The target is the DNA/RNA endonuclease YhcR with UshA esterase domain, from Armatimonas.

Target sequence: MLKRSLSLVAALCALSFSLVHAQDDTKPAAREAAKPQASVASKTAKFGTVKLGDGSVKLGDGSVTKALKATDLAGAKKLIGKEAAFEGTVATVYTPKGNGLLILNFDKNYRNALTAVLRSKNYAEFPDMQTLKGKHVLVTGKFEDYKGSAELVLTKPDQIKLITE

Starting minibinder: QGPDEYLIVYSKNPDGSVESVRVSLDNKEPMKRIYEFIKDVKDMKIVENIITFVVDGNTYIFKFNSEQAMQSFDIIMDELKEEENQ

This is the structural model for those sequences.
């Protein structure tokens, strides 16, 4: 066999050809959801509520800050490493297969807004997060660095509240 | 859950020819090969569910079947990077 620099497509075709020979019919099938080892949401917990008012938010350290818009990526980047808050309407609640994560996206294009992430080990402390789709929420916590952009990791249910009038 | 998550990988060669292949995000060996190919690429253009970049004069396009598939792809690449750093 002659080894040469293969294009990415040629290499992937070779790998796909191998997979076809190892599989019966090649039609993509829906994969099962993540298996039941994932924690389930609390059946009794409820999301807190808050009135946003002028946008001022009291953080856990006693300081007061303005909640950023979930689309204010530049402002949030300046707050990486700090306790802060953002607000927005949840666009999707996404659970990627097989990695024990739940992601709140605040834009249909996930890269255009901040995200909040919940690991499956903490699901049982939260209400059903799927009910947040389309809801206006306030999210608080430490802004973490993810590939140069800010994200917020949820570990406690009081970090997310429904915004009411 | 939603539909199967996949991307179509296109390569446009300098002579204008185009090759393509559909890759499921569930296929571990293709995902590893993609990671190894792109991990040092510096200039990727990302528009919605499409990633475009150039390697050795060839233009590559990753077209994901959804924004969610692209988000899952990012997570898979992160996991592979962590495995490499072990």
């Amino acid at each position: 066999m002659l080894k040469r620099s293969l294009s990415l497509v040629a290499a992937l075709c070779a790998l796909s050809f191998s997979l076809v020979h190892a599989q019966d019919d090649t039609k993509p099938a829906a994969r099962e959801a993540a298996k039941p080892q994932a924690s389930v949401a609390s059946k009794t917990a409820k999301f807190g509520t808050v009135k946003l008012g002028d946008g001022s938010v009291k953080l856990g350290d006693g300081s007061v800050t303005k909640a950023l818009k979930a689309t204010d990526l530049a402002g949030a980047k300046k707050l990486i490493g700090k306790e802060a808050a953002f607000e927005g309407t949840v666009a999707t609640v996404y659970t990627p297969k097989g990695n024990g994560l739940l992601i709140l996206n605040f834009d249909k294009n996930y890269r255009n807004a901040l995200t909040a992430v919940l690991r499956s080990k903490n699901y049982a402390e939260f209400p059903d997060m799927q009910t947040l789709k389309g809801k206006h929420v306030l999210v608080t916590g430490k802004f973490e660095d993810y590939k140069g952009s800010a994200e917020l990791v949820l570990t406690k249910p009081d970090q997310i509240k429904l915004i009411t009038e | 859950q939603g539909p199967d998550e996949y991307l179509i990988v296109y390569s446009k060669n300098p002579d204008g020819s185009v090759e393509s292949v559909r890759v499921s995000l569930d296929n571990k060996e293709p995902m590893k090969r993609i990671y190894e190919f792109i991990k040092d690429v510096k200039d990727m253009k990302i528009v919605e569910n499409i990633i475009t970049f150039v390697v050795d004069g060839n233009t590559y396009i990753f077209k994901f079947n959804s924004e969610q598939a692209m988000q899952s792809f990012d997570i898979i690449m992160d996991e592979l990077k962590e495995e490499e750093n072990q």

Every structure and outcome here is a computed prediction, and none has been measured.

Q: With the starting binder as the reference, what does P30→A/S72→G do?

A: It is predicted to bind more tightly and becomes the reference. In the binder's first helix, P30 rests against target L15 and L19, whereas alanine only grazes L12 and L15. In the second helix, glycine gives up most of serine's contact with target Y94. Binder E5 gains packing against target Y94, and binder E29 against target L15, so the smaller residues may let others settle closer.

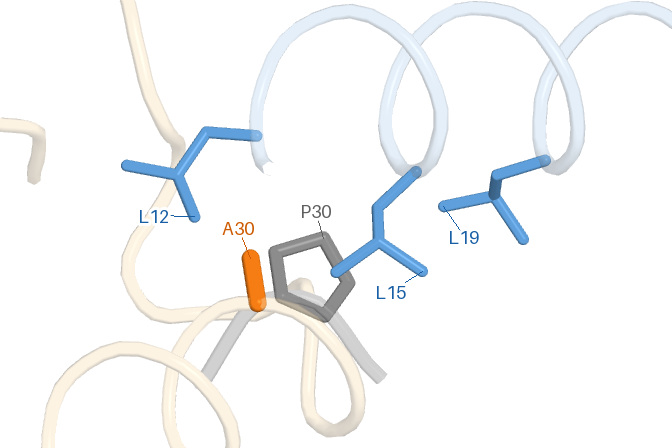
P30→A is shown with the old side chain in gray, the new one in orange, and target L12, L15 and L19 in blue. Dashes in these pictures mark polar contacts in a single prediction; the text counts only contacts that most of the models share.

Q: How does S11→Q/N58→D compare?

A: Predicted binding is essentially unchanged, and the reference stays. On the binder's first strand, position 11 trades packing against target V9 for a hydrogen bond to target S7, perhaps an even exchange. Binder position 58 has no lasting contact in either form.

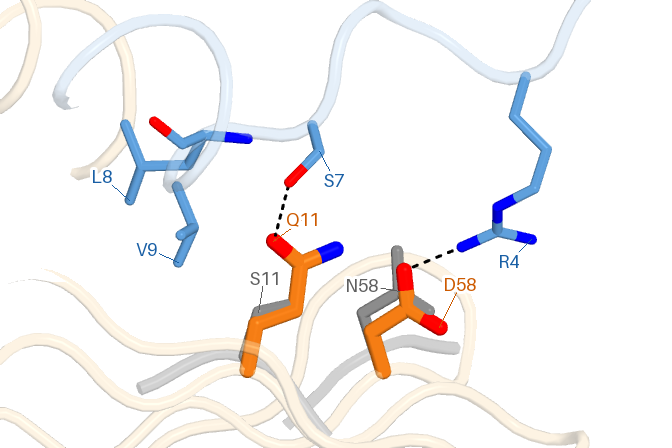
S11→Q/N58→D is shown with target R4, S7, L8 and V9.

Q: What follows from E19→D/Q68→S/A69→I?

A: The mutant is expected to be a much weaker binder. On the second strand, E19 hydrogen-bonds to target S7 and lies against target V9, while the shorter aspartate only brushes target S16. Binder positions 68 and 69 meet target Y94 as before. The pose shifts, which may reflect the lost glutamate, although that mutation is not tested alone.

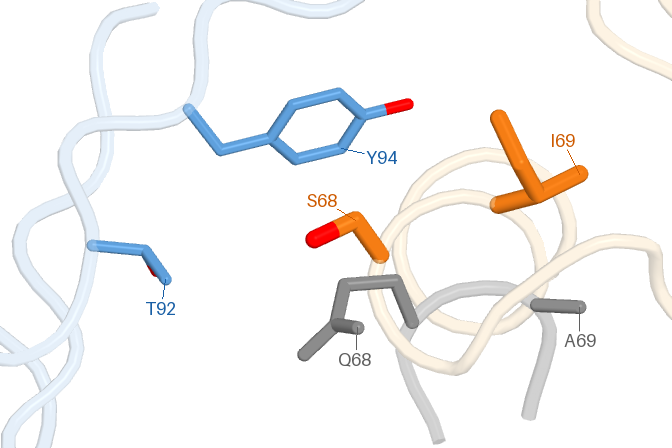
Q68→S/A69→I is shown with target T92 and Y94.

Q: What about A30→Q/F62→Y?

A: It ranks worse. Binder position 30 loses its light contact with target L12 and L15, position 62 on the fifth strand leaves target L8, and the binder adopts a different pose. Both replacements are larger and more polar, which may suit these leucines poorly.

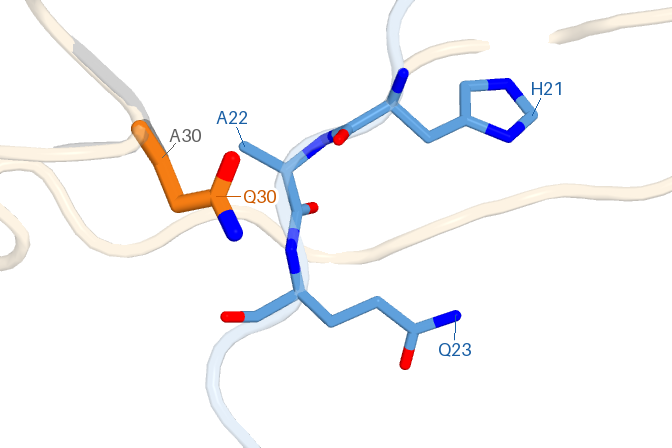
A30→Q is shown with target H21, A22 and Q23, with the reference binder overlaid on the mutant's pose.

Q: How does V21→F/R22→A/N27→E fare?

A: Predicted binding is reduced. On the second strand, V21 nestles against target V9, L12 and C13, and phenylalanine exchanges V9 for target S16. Binder position 22 loses a faint contact with that serine, and loop position 27 leaves target L19. Binder R33 also loses packing along the target helix, possibly because the bulky ring alters the fit.

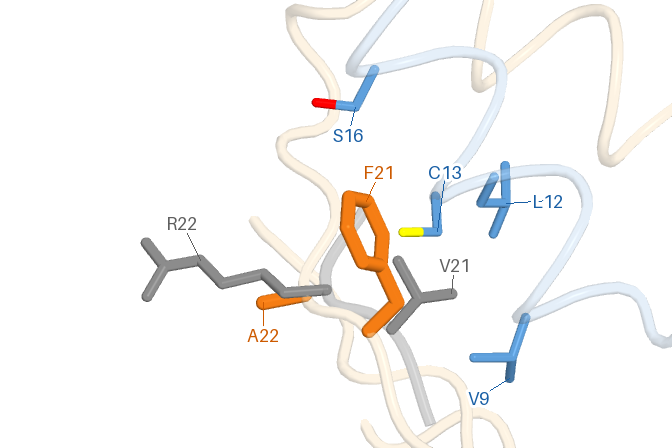
V21→F/R22→A is shown with target V9, L12, C13 and S16.

Q: What is the effect of D4→G/E5→F, in the binder's opening loop?

A: It is predicted to be strongly deleterious. Phenylalanine still lies against target Y94 but cannot make glutamate's hydrogen bond, and glycine removes a glancing contact with target K97. Packing alone may be insufficient here, though glycine could also loosen the loop.

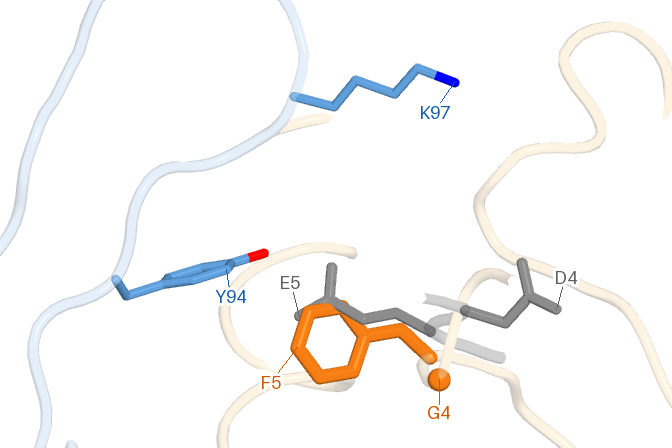
D4→G/E5→F is shown with target Y94 and K97.

Q: Where does E5→K/M70→I/D74→R rank?

A: It ranks far worse. No reliable placement emerges, so its contacts are unknown. In the reference, E5 hydrogen-bonds to target Y94, M70 leans on target Y110, and D74 hydrogen-bonds to that same Y110 while forming a salt bridge with target R111. Arginine at 74 would plausibly repel R111, but the other mutations may contribute.

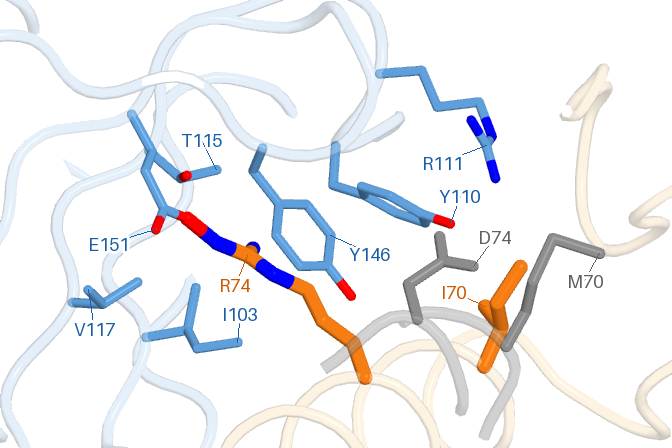
M70→I/D74→R is shown with target residues including I103, Y110, R111 and Y146.

Q: What does E5→Q/E29→D do?

A: It is predicted to bind more weakly. Binder Q5 keeps the hydrogen bond to target Y94 but loses the packing. Binder D29 still meets target L15, and binder E79 gains contact with target N99. These modest changes do not clearly explain the result.

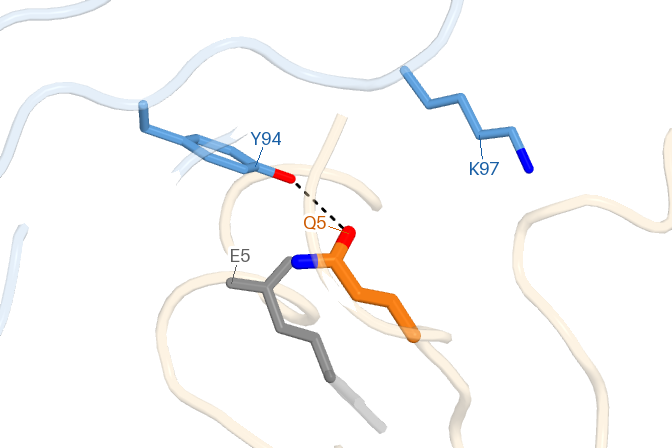
E5→Q is shown with target Y94 and K97.

Q: How does S11→Q/E67→M/Q68→D compare?

A: Predicted binding is improved, and this mutant becomes the reference. In the second helix, E67 only skims target K108, N109 and Y110, whereas methionine settles against the latter two. Binder D68 preserves the packing and backbone hydrogen bond with target Y94. Binder Q11 hydrogen-bonds to the backbone of target V9, which serine simply lies against.

Methionine's flexible, nonpolar chain suits a tyrosine ring, and S11→Q also appears in an earlier, neutral mutant. That makes M67 a plausible contributor, although its effect is not isolated.

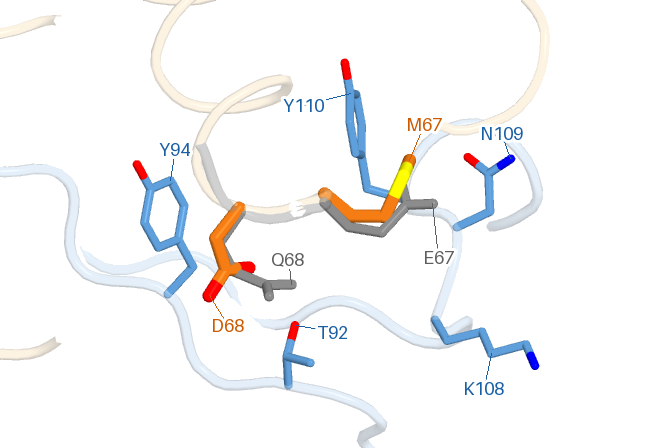
E67→M/Q68→D is shown with target T92, Y94, K108, N109 and Y110.

Q: What follows from P3→D/S17→T/E48→D?

A: The combination is predicted to be neutral and is not kept. Binder D3 gains only a faint contact with target K97, position 17 still has no stable partner, and position 48 grazes target N109 as before. All three appear peripheral in this design.

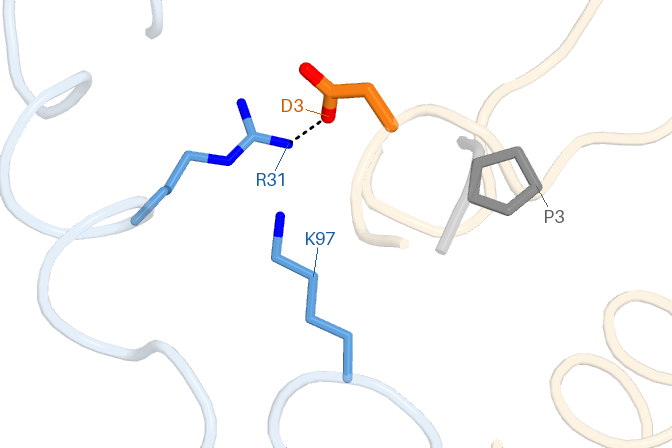
P3→D is shown with target R31 and K97, with the reference binder overlaid on the mutant's pose.

Q: What about D26→Y/D74→Q/I75→N?

A: A much weaker binder is expected, and its position on the target is uncertain. In the reference, loop residue D26 forms a salt bridge with target K97, D74 engages target Y110 and R111, and I75 rests on target P96. The mutations remove both negative charges and make a nonpolar side chain polar, any of which could be costly.

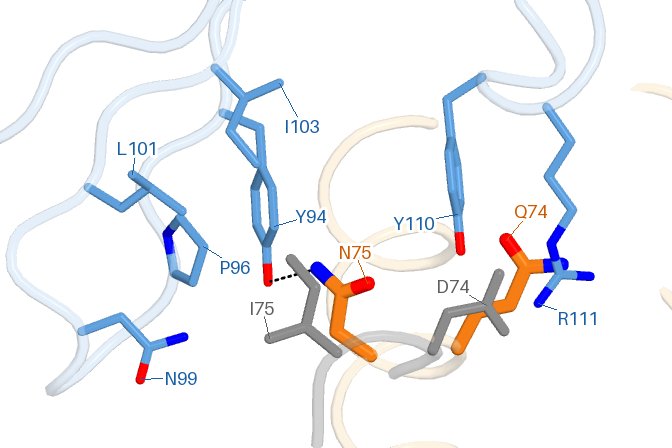
D74→Q/I75→N is shown with target residues including P96, L101, Y110 and R111.

Q: How does E29→A/A30→D/D68→I fare?

A: It is predicted to be deleterious. Binder A29 gives up the packing against target L15, and D30 presses a charged side chain against target L12, which alanine only brushes. Binder I68 lies against target T92 and Y94 but loses the backbone hydrogen bond. That loss, or placing a charge beside leucine, may outweigh the added packing.

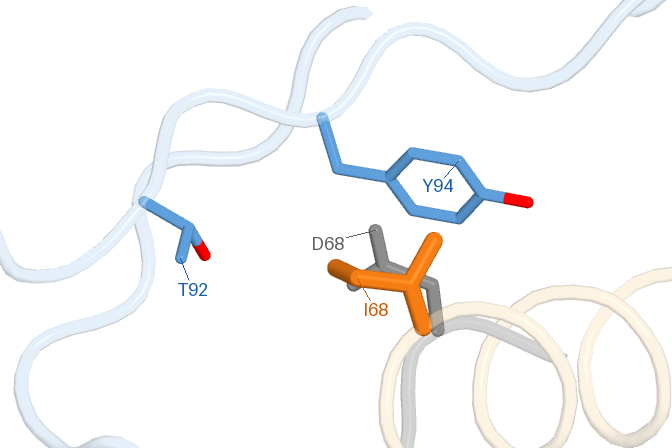
D68→I is shown with target T92 and Y94.

Q: Where does V21→L/E48→K rank?

A: It ranks about the same, so the reference stands. Leucine keeps valine's contacts with target L12 and C13 but not V9, and some nearby packing disappears. Binder position 48 only skims target N109 with either charge. A modestly larger aliphatic residue seems tolerable at 21.

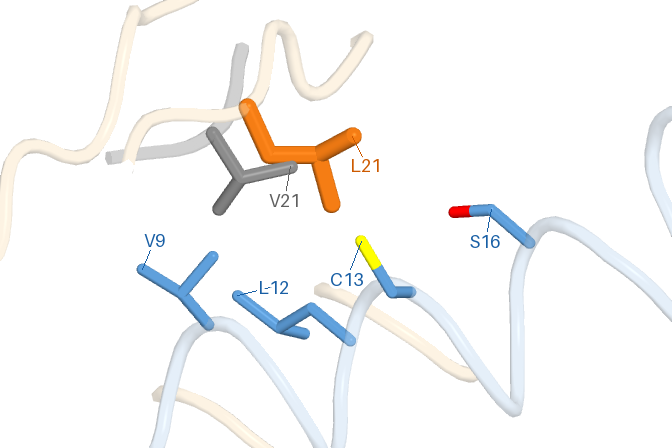
V21→L is shown with target V9, L12, C13 and S16.

Q: What does V9→Y/V21→E/Q71→V do?

A: Predicted binding is greatly reduced, and the mutant cannot be placed on the target with any certainty. In the reference, binder V9 on the first strand rests against target L12, and binder V21 fits against target V9, L12 and C13. In the second helix, binder Q71 lies against target Y94, I103 and Y110 and hydrogen-bonds to target N105.

Tyrosine at 9 may crowd the target helix, glutamate at 21 would bring a charge to a nonpolar patch, and valine's side chain cannot make the hydrogen bond at 71. Any of these could contribute, and their effects cannot be separated.

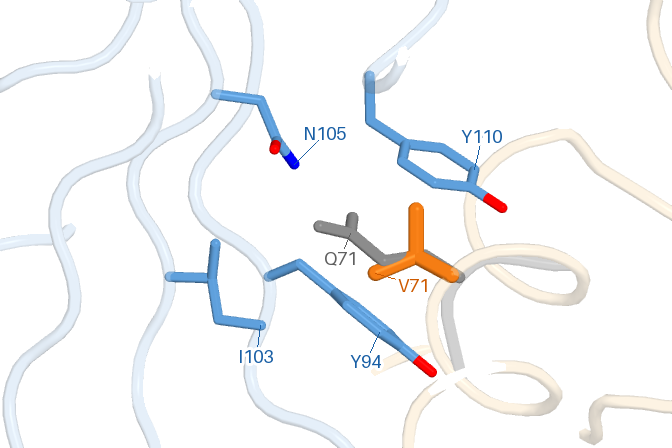
Q71→V is shown with target Y94, I103, N105 and Y110, with the mutant overlaid on the reference's pose.

Q: What is the effect of R33→Q/M70→S/K81→E?

A: The mutant is expected to be a stronger binder and becomes the reference. In the first helix, Q33 keeps arginine's contacts with target L12 and L15 and exchanges L8 for A11, removing a charge from a nonpolar surface.

In the second helix, S70 retains methionine's packing against target Y110 and adds hydrogen bonds to Y110 and R111, including a backbone bond with Y110. Binder E81 forms a salt bridge with target K147, where lysine has no lasting partner, and binder E48 gains a backbone hydrogen bond with target R111. Better polar pairing probably helps, but the credit cannot be divided among the mutations.

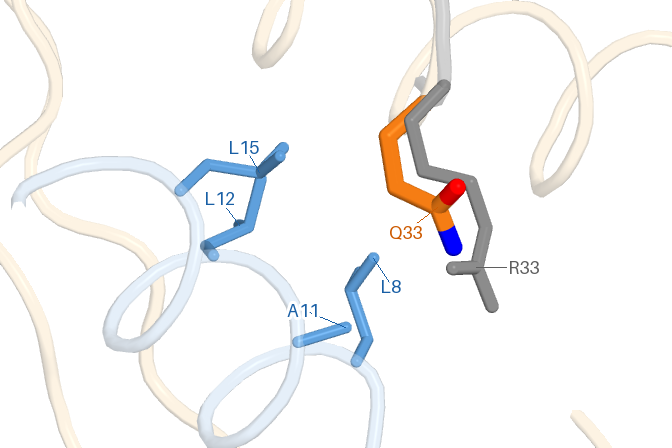
R33→Q is shown with target L8, A11, L12 and L15.

This last mutant is the best design overall and ranks far better than the start, with a confidently predicted interface. It carries S11→Q/P30→A/R33→Q/E67→M/Q68→D/M70→S/S72→G/K81→E.

Final sequence: QGPDEYLIVYQKNPDGSVESVRVSLDNKEAMKQIYEFIKDVKDMKIVENIITFVVDGNTYIFKFNSMDASQGFDIIMDELEEEENQ

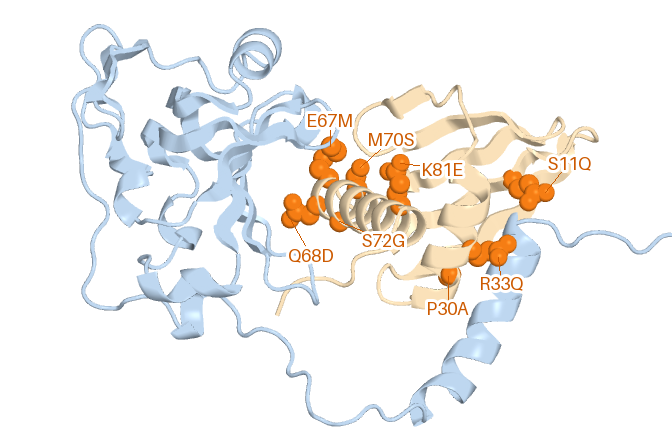
The final complex is shown with the target in pale blue, the binder in pale orange, and side chains that differ from the start as orange spheres.

The predictions favor a binder that covers two kinds of surface, though each preference is inferred from mutations made in groups. Against the target's nonpolar stretch from L8 to L19, they favor hydrophobic packing from binder V9, V23, I34, F37, Y60 and F62, with valine or leucine at 21, a small alanine at 30 and an uncharged glutamine at 33. Binder Q11 and E19 supply hydrogen bonds at the edge.

Around target Y94 and Y110, the predictions favor packing combined with polar pairing. That means binder methionine at 67, glycine at 72, isoleucine at 75, and hydrogen bonds from E5, D68, S70 and Q71. Acidic binder residues meet the target's positive charges: D4 and D26 pair with target K97, D74 with target R111, and E81 with target K147.

The predictions disfavor combinations that replace binder E5 or D74, shorten E19 or E29, put a ring or charge at 21, or place a larger polar residue at 30.